# Binder variants against Holliday junction resolvase

The binder covers a surface of an archaeal Holliday junction resolvase where strands, neighbouring loops and the side of a helix meet, mixing hydrophobic side chains with polar groups. It is a 64-residue minibinder that faces this surface with its second and third helices. All structures and binding outcomes here are computed, not measured.

Target sequence: MFGNYSKGSRAERELINYFSEKGFSVIRAAGSGGNSLSPDMLAFRNTRQYAFECKAHDRGSLQIEKEQFLGLKKWEENTGITTFIAWRVSREGWFFLFPSYFKENECSFSISLGDAKKLGKRKEELL

Starting binder: MKLTKEDLAKIEDKEFLATYLILKKFFKALPKSDGSPEQKEQARRELNRAIAEFEARAKKKIAQ

Computed backbone of the complex, before any changes:
Amino acid sequence: MFGNYSKGSRAERELINYFSEKGFSVIRAAGSGGNSLSPDMLAFRNTRQYAFECKAHDRGSLQIEKEQFLGLKKWEENTGITTFIAWRVSREGWFFLFPSYFKENECSFSISLGDAKKLGKRKEELL
Amino acid sequence: MKLTKEDLAKIEDKEFLATYLILKKFFKALPKSDGSPEQKEQARRELNRAIAEFEARAKKKIAQ
């Protein structure tokens, strides 16, 4: 079930503001919802190039539907742009997760918060 | 360098084609995005490079 952001780009706006302040050009494609291949945003600064799929989810694990997850992997494969799943957890901040960290399940790919803390990058590490 | 309509019609990998169109969509969104002129010019150059690399790969696929 889709999370109801309700202009739910507040989490996206937080990342846009952070990376823009640090000198990145951040591009959000208007009307890109519903396209399972498209990341939420691109962030560029000199030799650093990222795509982010933003998830705001205050649970002990994050699950992504297979179609969306595989679409993001295909996007990364086709473009060569480093793609992170950026998971925001209240009071824990942001974890930036390579798709390879996720475990395949029957209908989803998932990662625990424990693994996100162990393996994930924090936003400062992407500067 | 751009792919022509004829080139696009020859691409059988629909996800590859969709990726190209997504890149073009980001490129079209760039002028209206937040950022200083310098940040936007930087992004324009990087996105153009990614698009050009993608177009080169697409032409290889068509030639095969």

Every swap is in the binder. Each variant is compared with its parent, the best design so far, and its swaps carry forward only if it becomes the new parent.

1. Q: Assess whether K25->T, F26->I and Q42->V together damage predicted binding. A: They do, severely, and the variant cannot be placed reliably. In the parent, F26 lies against target I27, A29, P39, M41 and L42, K25 hydrogen-bonds to the backbone of target G31, and Q42 makes only glancing contact. Losing the aromatic ring is a plausible cause, but it is not isolated.

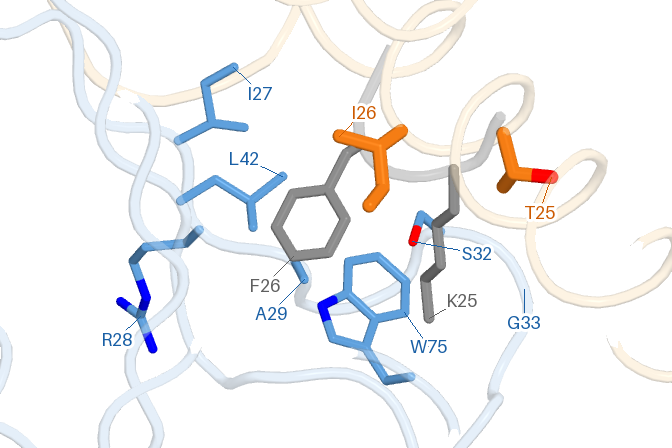
F26->I and K25->T near target I27, A29 and L42, with old side chains gray, new ones orange and target residues blue. Each close-up shows one of several predicted models, with close polar atoms joined by dashes; some don't hold up in repeat predictions, and the text doesn't count them.

2. Q: If the variant with T19->V, F26->I and L47->N were made, would it lose grip on the target? A: Yes, its predicted grip loosens greatly, with no dependable binding position. Besides the ring at binder position 26, it gives up the T19 hydroxyl that bonds to target N78, and puts a polar amide where L47 meets target F44. Any of these losses could contribute.

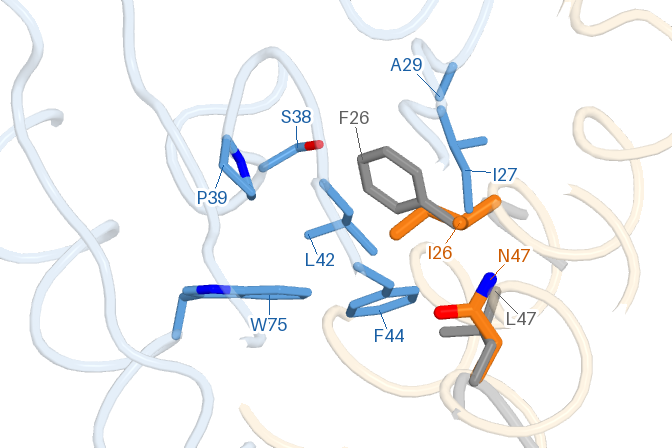
F26->I and L47->N, overlaid on the parent's pose, near target I27, L42 and F44.

3. Q: True or false: compared with the parent, I22->K changes predicted binding very little. A: True, and the parent stays. Binder I22 touches target N35, L37, S38 and W75. Lysine keeps W75, reaches A29, hydrogen-bonds to S38 and the P39 backbone, and forms a salt bridge with D40. Binder K25 meanwhile loses its contacts and E15 leaves target L37, so gains and losses may cancel.

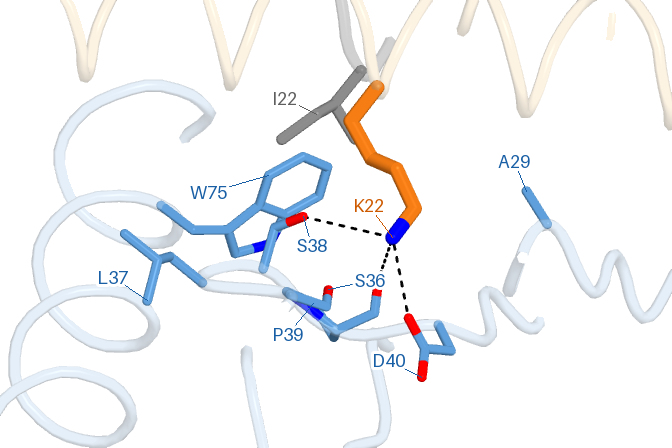
I22->K among target S38, P39, D40 and W75.

4. Q: Assess whether L23->H, F26->Y and F54->L damage modelled binding. A: They do; it suffers badly, and no trustworthy complex emerges. The parent's L23 rests against target W75 and T79, and its F54 against target N78. Histidine and tyrosine both bring polar groups into largely hydrophobic contacts, which may be the cost.

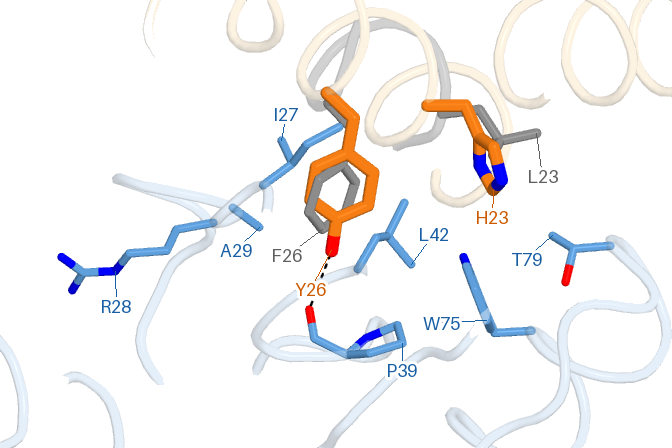
F26->Y and L23->H near target I27, L42, W75 and T79.

5. Q: Would a variant with D34->Y, L47->A and R49->Y lose grip? A: Yes, its computed grip is far looser and its placement uncertain. Tyrosine cannot keep the salt bridge from binder D34 to target R13, and alanine offers target F44 much less surface than leucine. These seem likelier causes than the loss of binder R49, which only brushes target Q49.

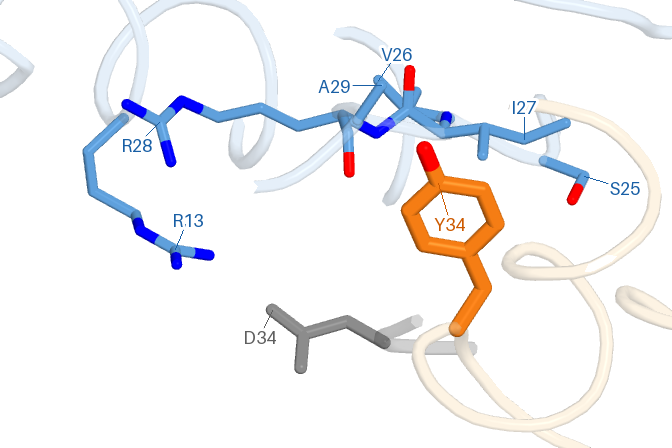
D34->Y, overlaid on the parent's pose, near target R13, V26 and I27.

6. Q: True or false: Q39->A, L47->Q and R57->K leave predicted binding much as it is. A: False; it deteriorates sharply, leaving no reliable pose. In the parent, Q39 and R57 hydrogen-bond to the target backbone at S20 and N78 respectively, while L47 meets target F44. All three sites change at once, so the blame cannot be divided.

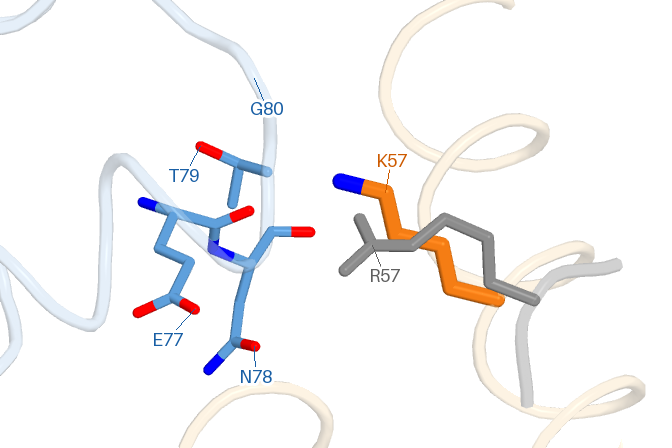
R57->K, overlaid on the parent's pose, beside target N78 and T79.

7. Q: Assess whether F16->N, T19->N and F26->W harm predicted binding. A: They do, heavily, and the bound arrangement is unresolved. Binder F16 only grazes target N78, whereas T19 bonds to it and touches target W75. Asparagine may fit there less well than threonine, and tryptophan may be too bulky for the site binder F26 occupies.

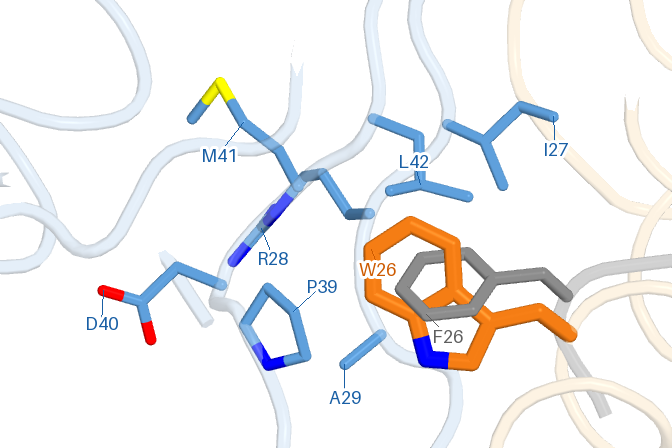
F26->W among target I27, P39, M41 and L42.

8. Q: If the variant with K25->N and F54->L were made, would it lose grip? A: No, its predicted grip tightens, and it becomes the parent. Binder N25 gives up lysine's contacts with target A29 and G31 and just skims A30, while L54 hardly reaches target N78. Binder R57 gains a hydrogen bond to N78, perhaps because leucine leaves more room. The contacts explain the gain only partly, and neither swap is tested alone.

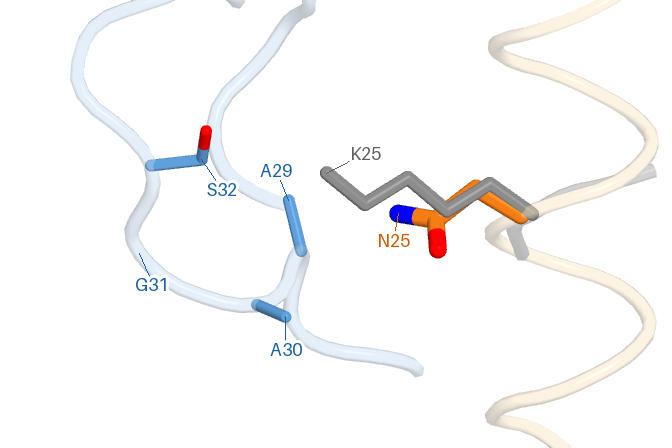
K25->N beside target A29, A30 and G31.

9. Q: True or false: F26->Y, Q39->I and L54->F change modelled binding very little. A: False; it falls steeply, and the variant finds no convincing position. Isoleucine cannot make the side-chain hydrogen bond that this parent's Q39 gives the backbone of target G23. Tyrosine adds a hydroxyl at the hydrophobic site of binder F26, and position 54 reverts to its starting ring. Their separate effects are unknown.

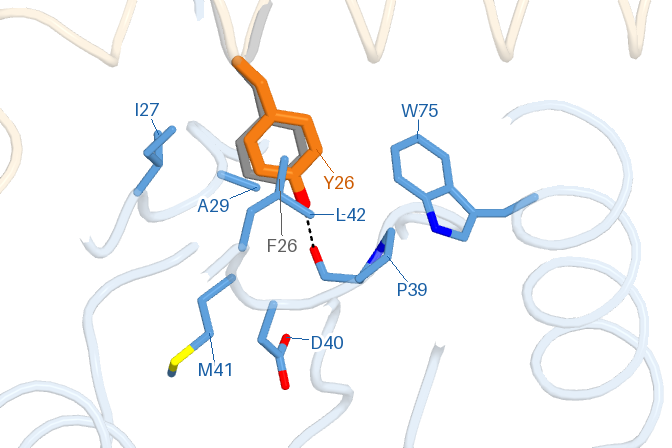
F26->Y near target I27, P39, M41 and L42.

10. Q: Assess whether I22->M and I51->Y damage computed binding. A: They do, by a wide margin. Binder I22 contacts target L37, S38 and W75, but methionine keeps only S38, and binder F26 loses target P39. Position 51 has no lasting target contact before or after. A poorer fit at 22 is plausible, though tyrosine could also disturb the binder's own fold.

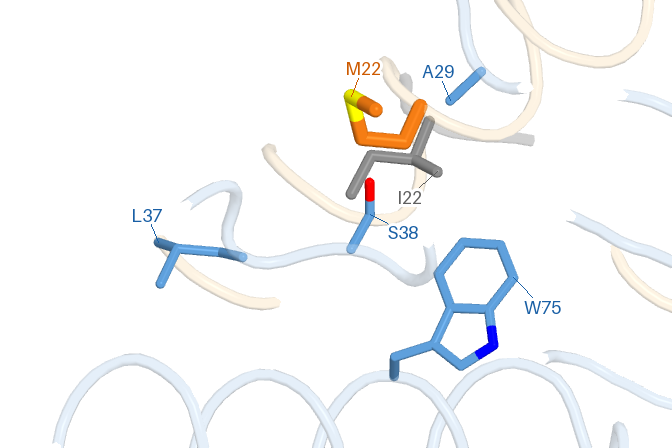
I22->M beside target L37, S38 and W75.

11. Q: Would the T19->W variant lose grip on the target? A: Yes, its grip is predicted to loosen greatly. Tryptophan still touches target W75 and N78 and adds L37, G71 and K74, but the hydrogen bond to N78 disappears. Broader contact need not mean better fit: this spot appears to suit a small polar side chain.

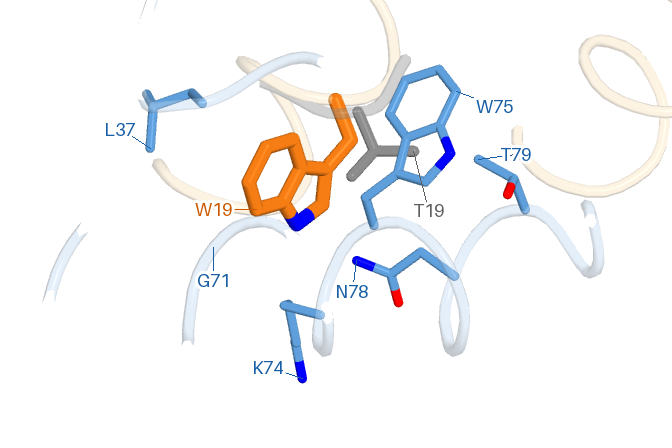
T19->W among target L37, K74, W75 and N78.

12. Q: True or false: F16->L with F26->D makes little difference to predicted binding. A: False; it deteriorates greatly, with no credible docked structure. Binder F16 is marginal to the interface, but F26 spans target I27, R28, A29, P39, M41 and L42. Burying a short, charged aspartate on that mostly nonpolar patch is probably the larger penalty.

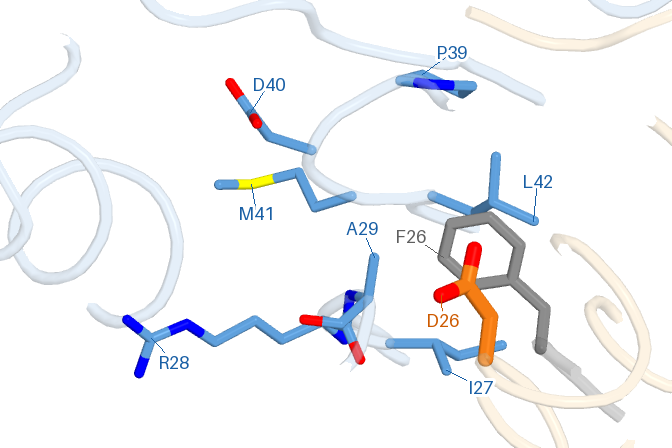
F26->D, overlaid on the parent's pose, near target I27, P39 and L42.

13. Q: Assess whether N25->K, G35->N and E46->H damage predicted binding. A: They don't; it improves, and this variant becomes the parent. The restored K25 touches target A29 and bonds to the A30 backbone. Binder N35, unlike glycine, meets target S25 and bonds to the V26 backbone. H46 keeps glutamate's contact with target F44 and bond to Q49, adding packing against T47 and Q49 and a bond to the N46 backbone. Binder Q42 also engages target F44 and R45. No single swap can claim the gain.

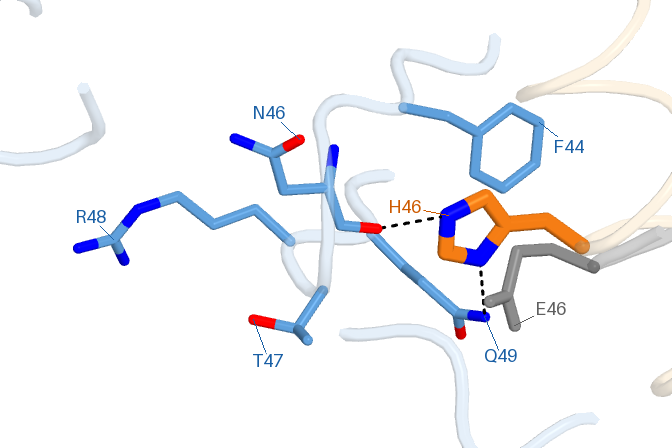
E46->H beside target F44, N46, T47 and Q49.

14. Q: If E15->R, N35->Y and Q42->I were combined, would the binder lose grip? A: Yes, its modelled grip weakens greatly. R15 gains a salt bridge with target E67, and Y35 retains the bond to the backbone of target V26. I42, however, trades glutamine's hydrogen bonds to target S25 and the F44 and N46 backbone for packing alone, which may outweigh the gains.

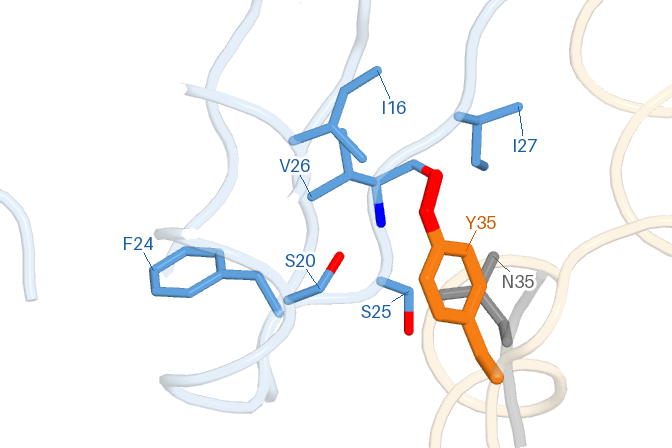
N35->Y near target S25, V26 and I27.

15. Q: True or false: L23->I, H46->N and R57->H hardly alter predicted binding. A: False; it drops a long way. Binder I23 loses leucine's contact with target W75 and scarcely reaches T79. Asparagine at 46 loses target T47 and Q49, and H57 keeps none of arginine's bonds to target N78. Each swap thins the interface, so all may contribute.

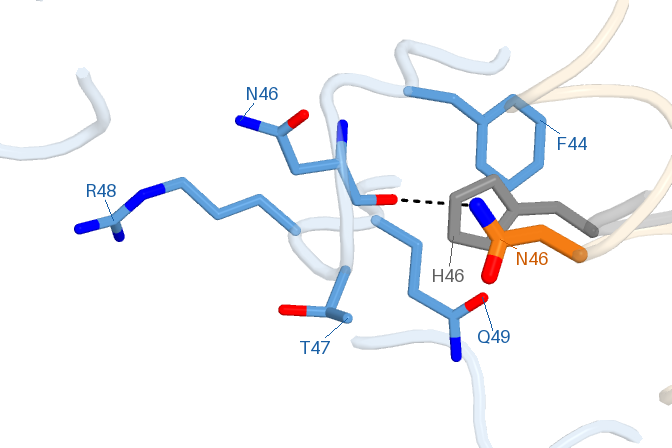
Binder H46->N beside target F44, T47 and Q49.

16. Q: Assess whether T19->V damages computed binding. A: It does; binding suffers. Valine has nearly threonine's shape and still lies against target W75 and N78, but lacks the hydroxyl that bonds to N78. Binder Q42 also loses its bond to target S25, and gains elsewhere do not compensate. This single swap suggests that the hydroxyl matters.

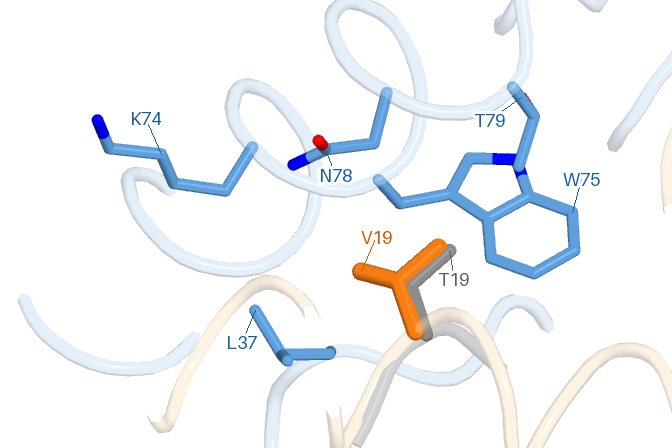
T19->V beside target W75 and N78.

17. Q: If the L30->I variant were made, would it lose grip? A: No, its grip is expected to tighten, and it becomes the parent. Both side chains contact target I27. With isoleucine, binder A43 also reaches I27, and E15 and I22 regain target L37, although binder N35 loses its packing against target S25. The different branching may let the helices settle more snugly.

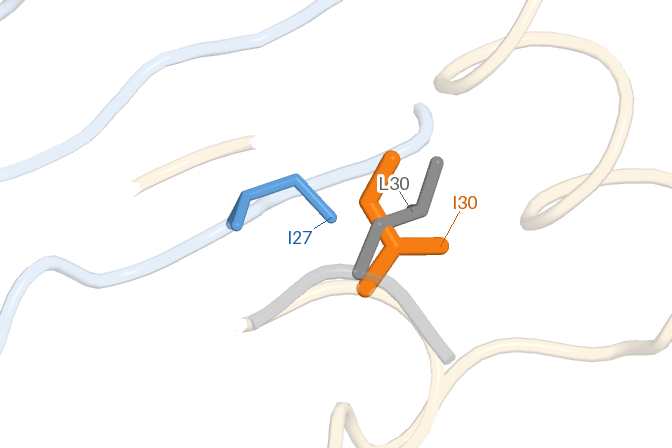
L30->I against target I27.

18. Q: True or false: compared with the parent, I22->M and F26->L change predicted binding very little. A: False; it deteriorates. Binder L26 keeps target I27, A29 and L42 but loses R28, P39 and M41, while M22 exchanges target L37 for S32. Leucine seems to fill only part of the ring's site, though methionine may share the blame.

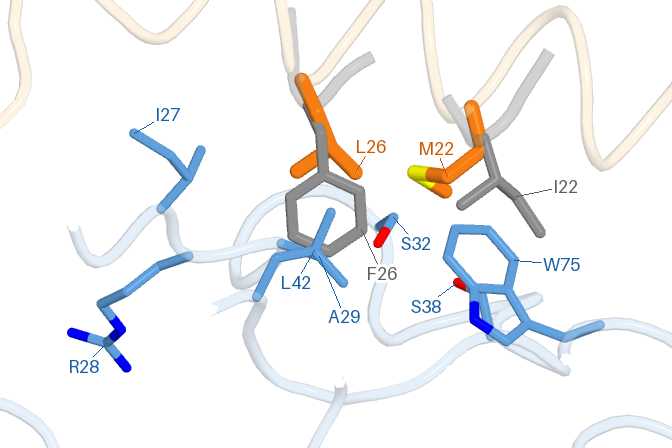
F26->L and I22->M near target I27, A29, S38 and L42.

The best design overall is variant 17, which carries L30->I, G35->N, E46->H and F54->L. It is predicted to bind far better than the start, and its interface is modelled with confidence.

Final binder: MKLTKEDLAKIEDKEFLATYLILKKFFKAIPKSDNSPEQKEQARRHLNRAIAELEARAKKKIAQ

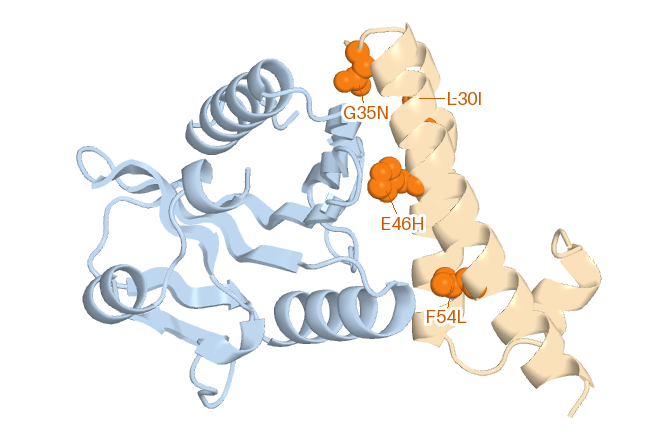
The final complex, with the target pale blue, the binder pale orange and side chains that differ from the start as orange spheres.

Against this target, the predictions favor a hydrophobic centre on the binder's second helix. Phenylalanine at 26 covers the patch around target I27, P39 and L42, isoleucine at 30 meets target I27, and binder I22 and L23 lie against target W75. Lysine is tolerated at 22, where it can pair with target D40. On the third helix, L47 supplies a nonpolar partner for target F44.

Around that centre, the predictions favor hydrogen bonds, many of them to the target's backbone. Binder T19 and R57 hold target N78, K25 reaches target A30 and G31, and N35 and Q39 engage the target from F24 to V26. Binder Q42 and H46 address the stretch from target F44 to Q49.

The clearest things to avoid are tryptophan and valine at binder position 19, each unfavorable on its own. Replacing F26, putting methionine at 22, making 47 small or polar, and removing the hydrogen bonds of Q42, H46 or R57 also accompany weaker predicted binding, though always alongside other swaps.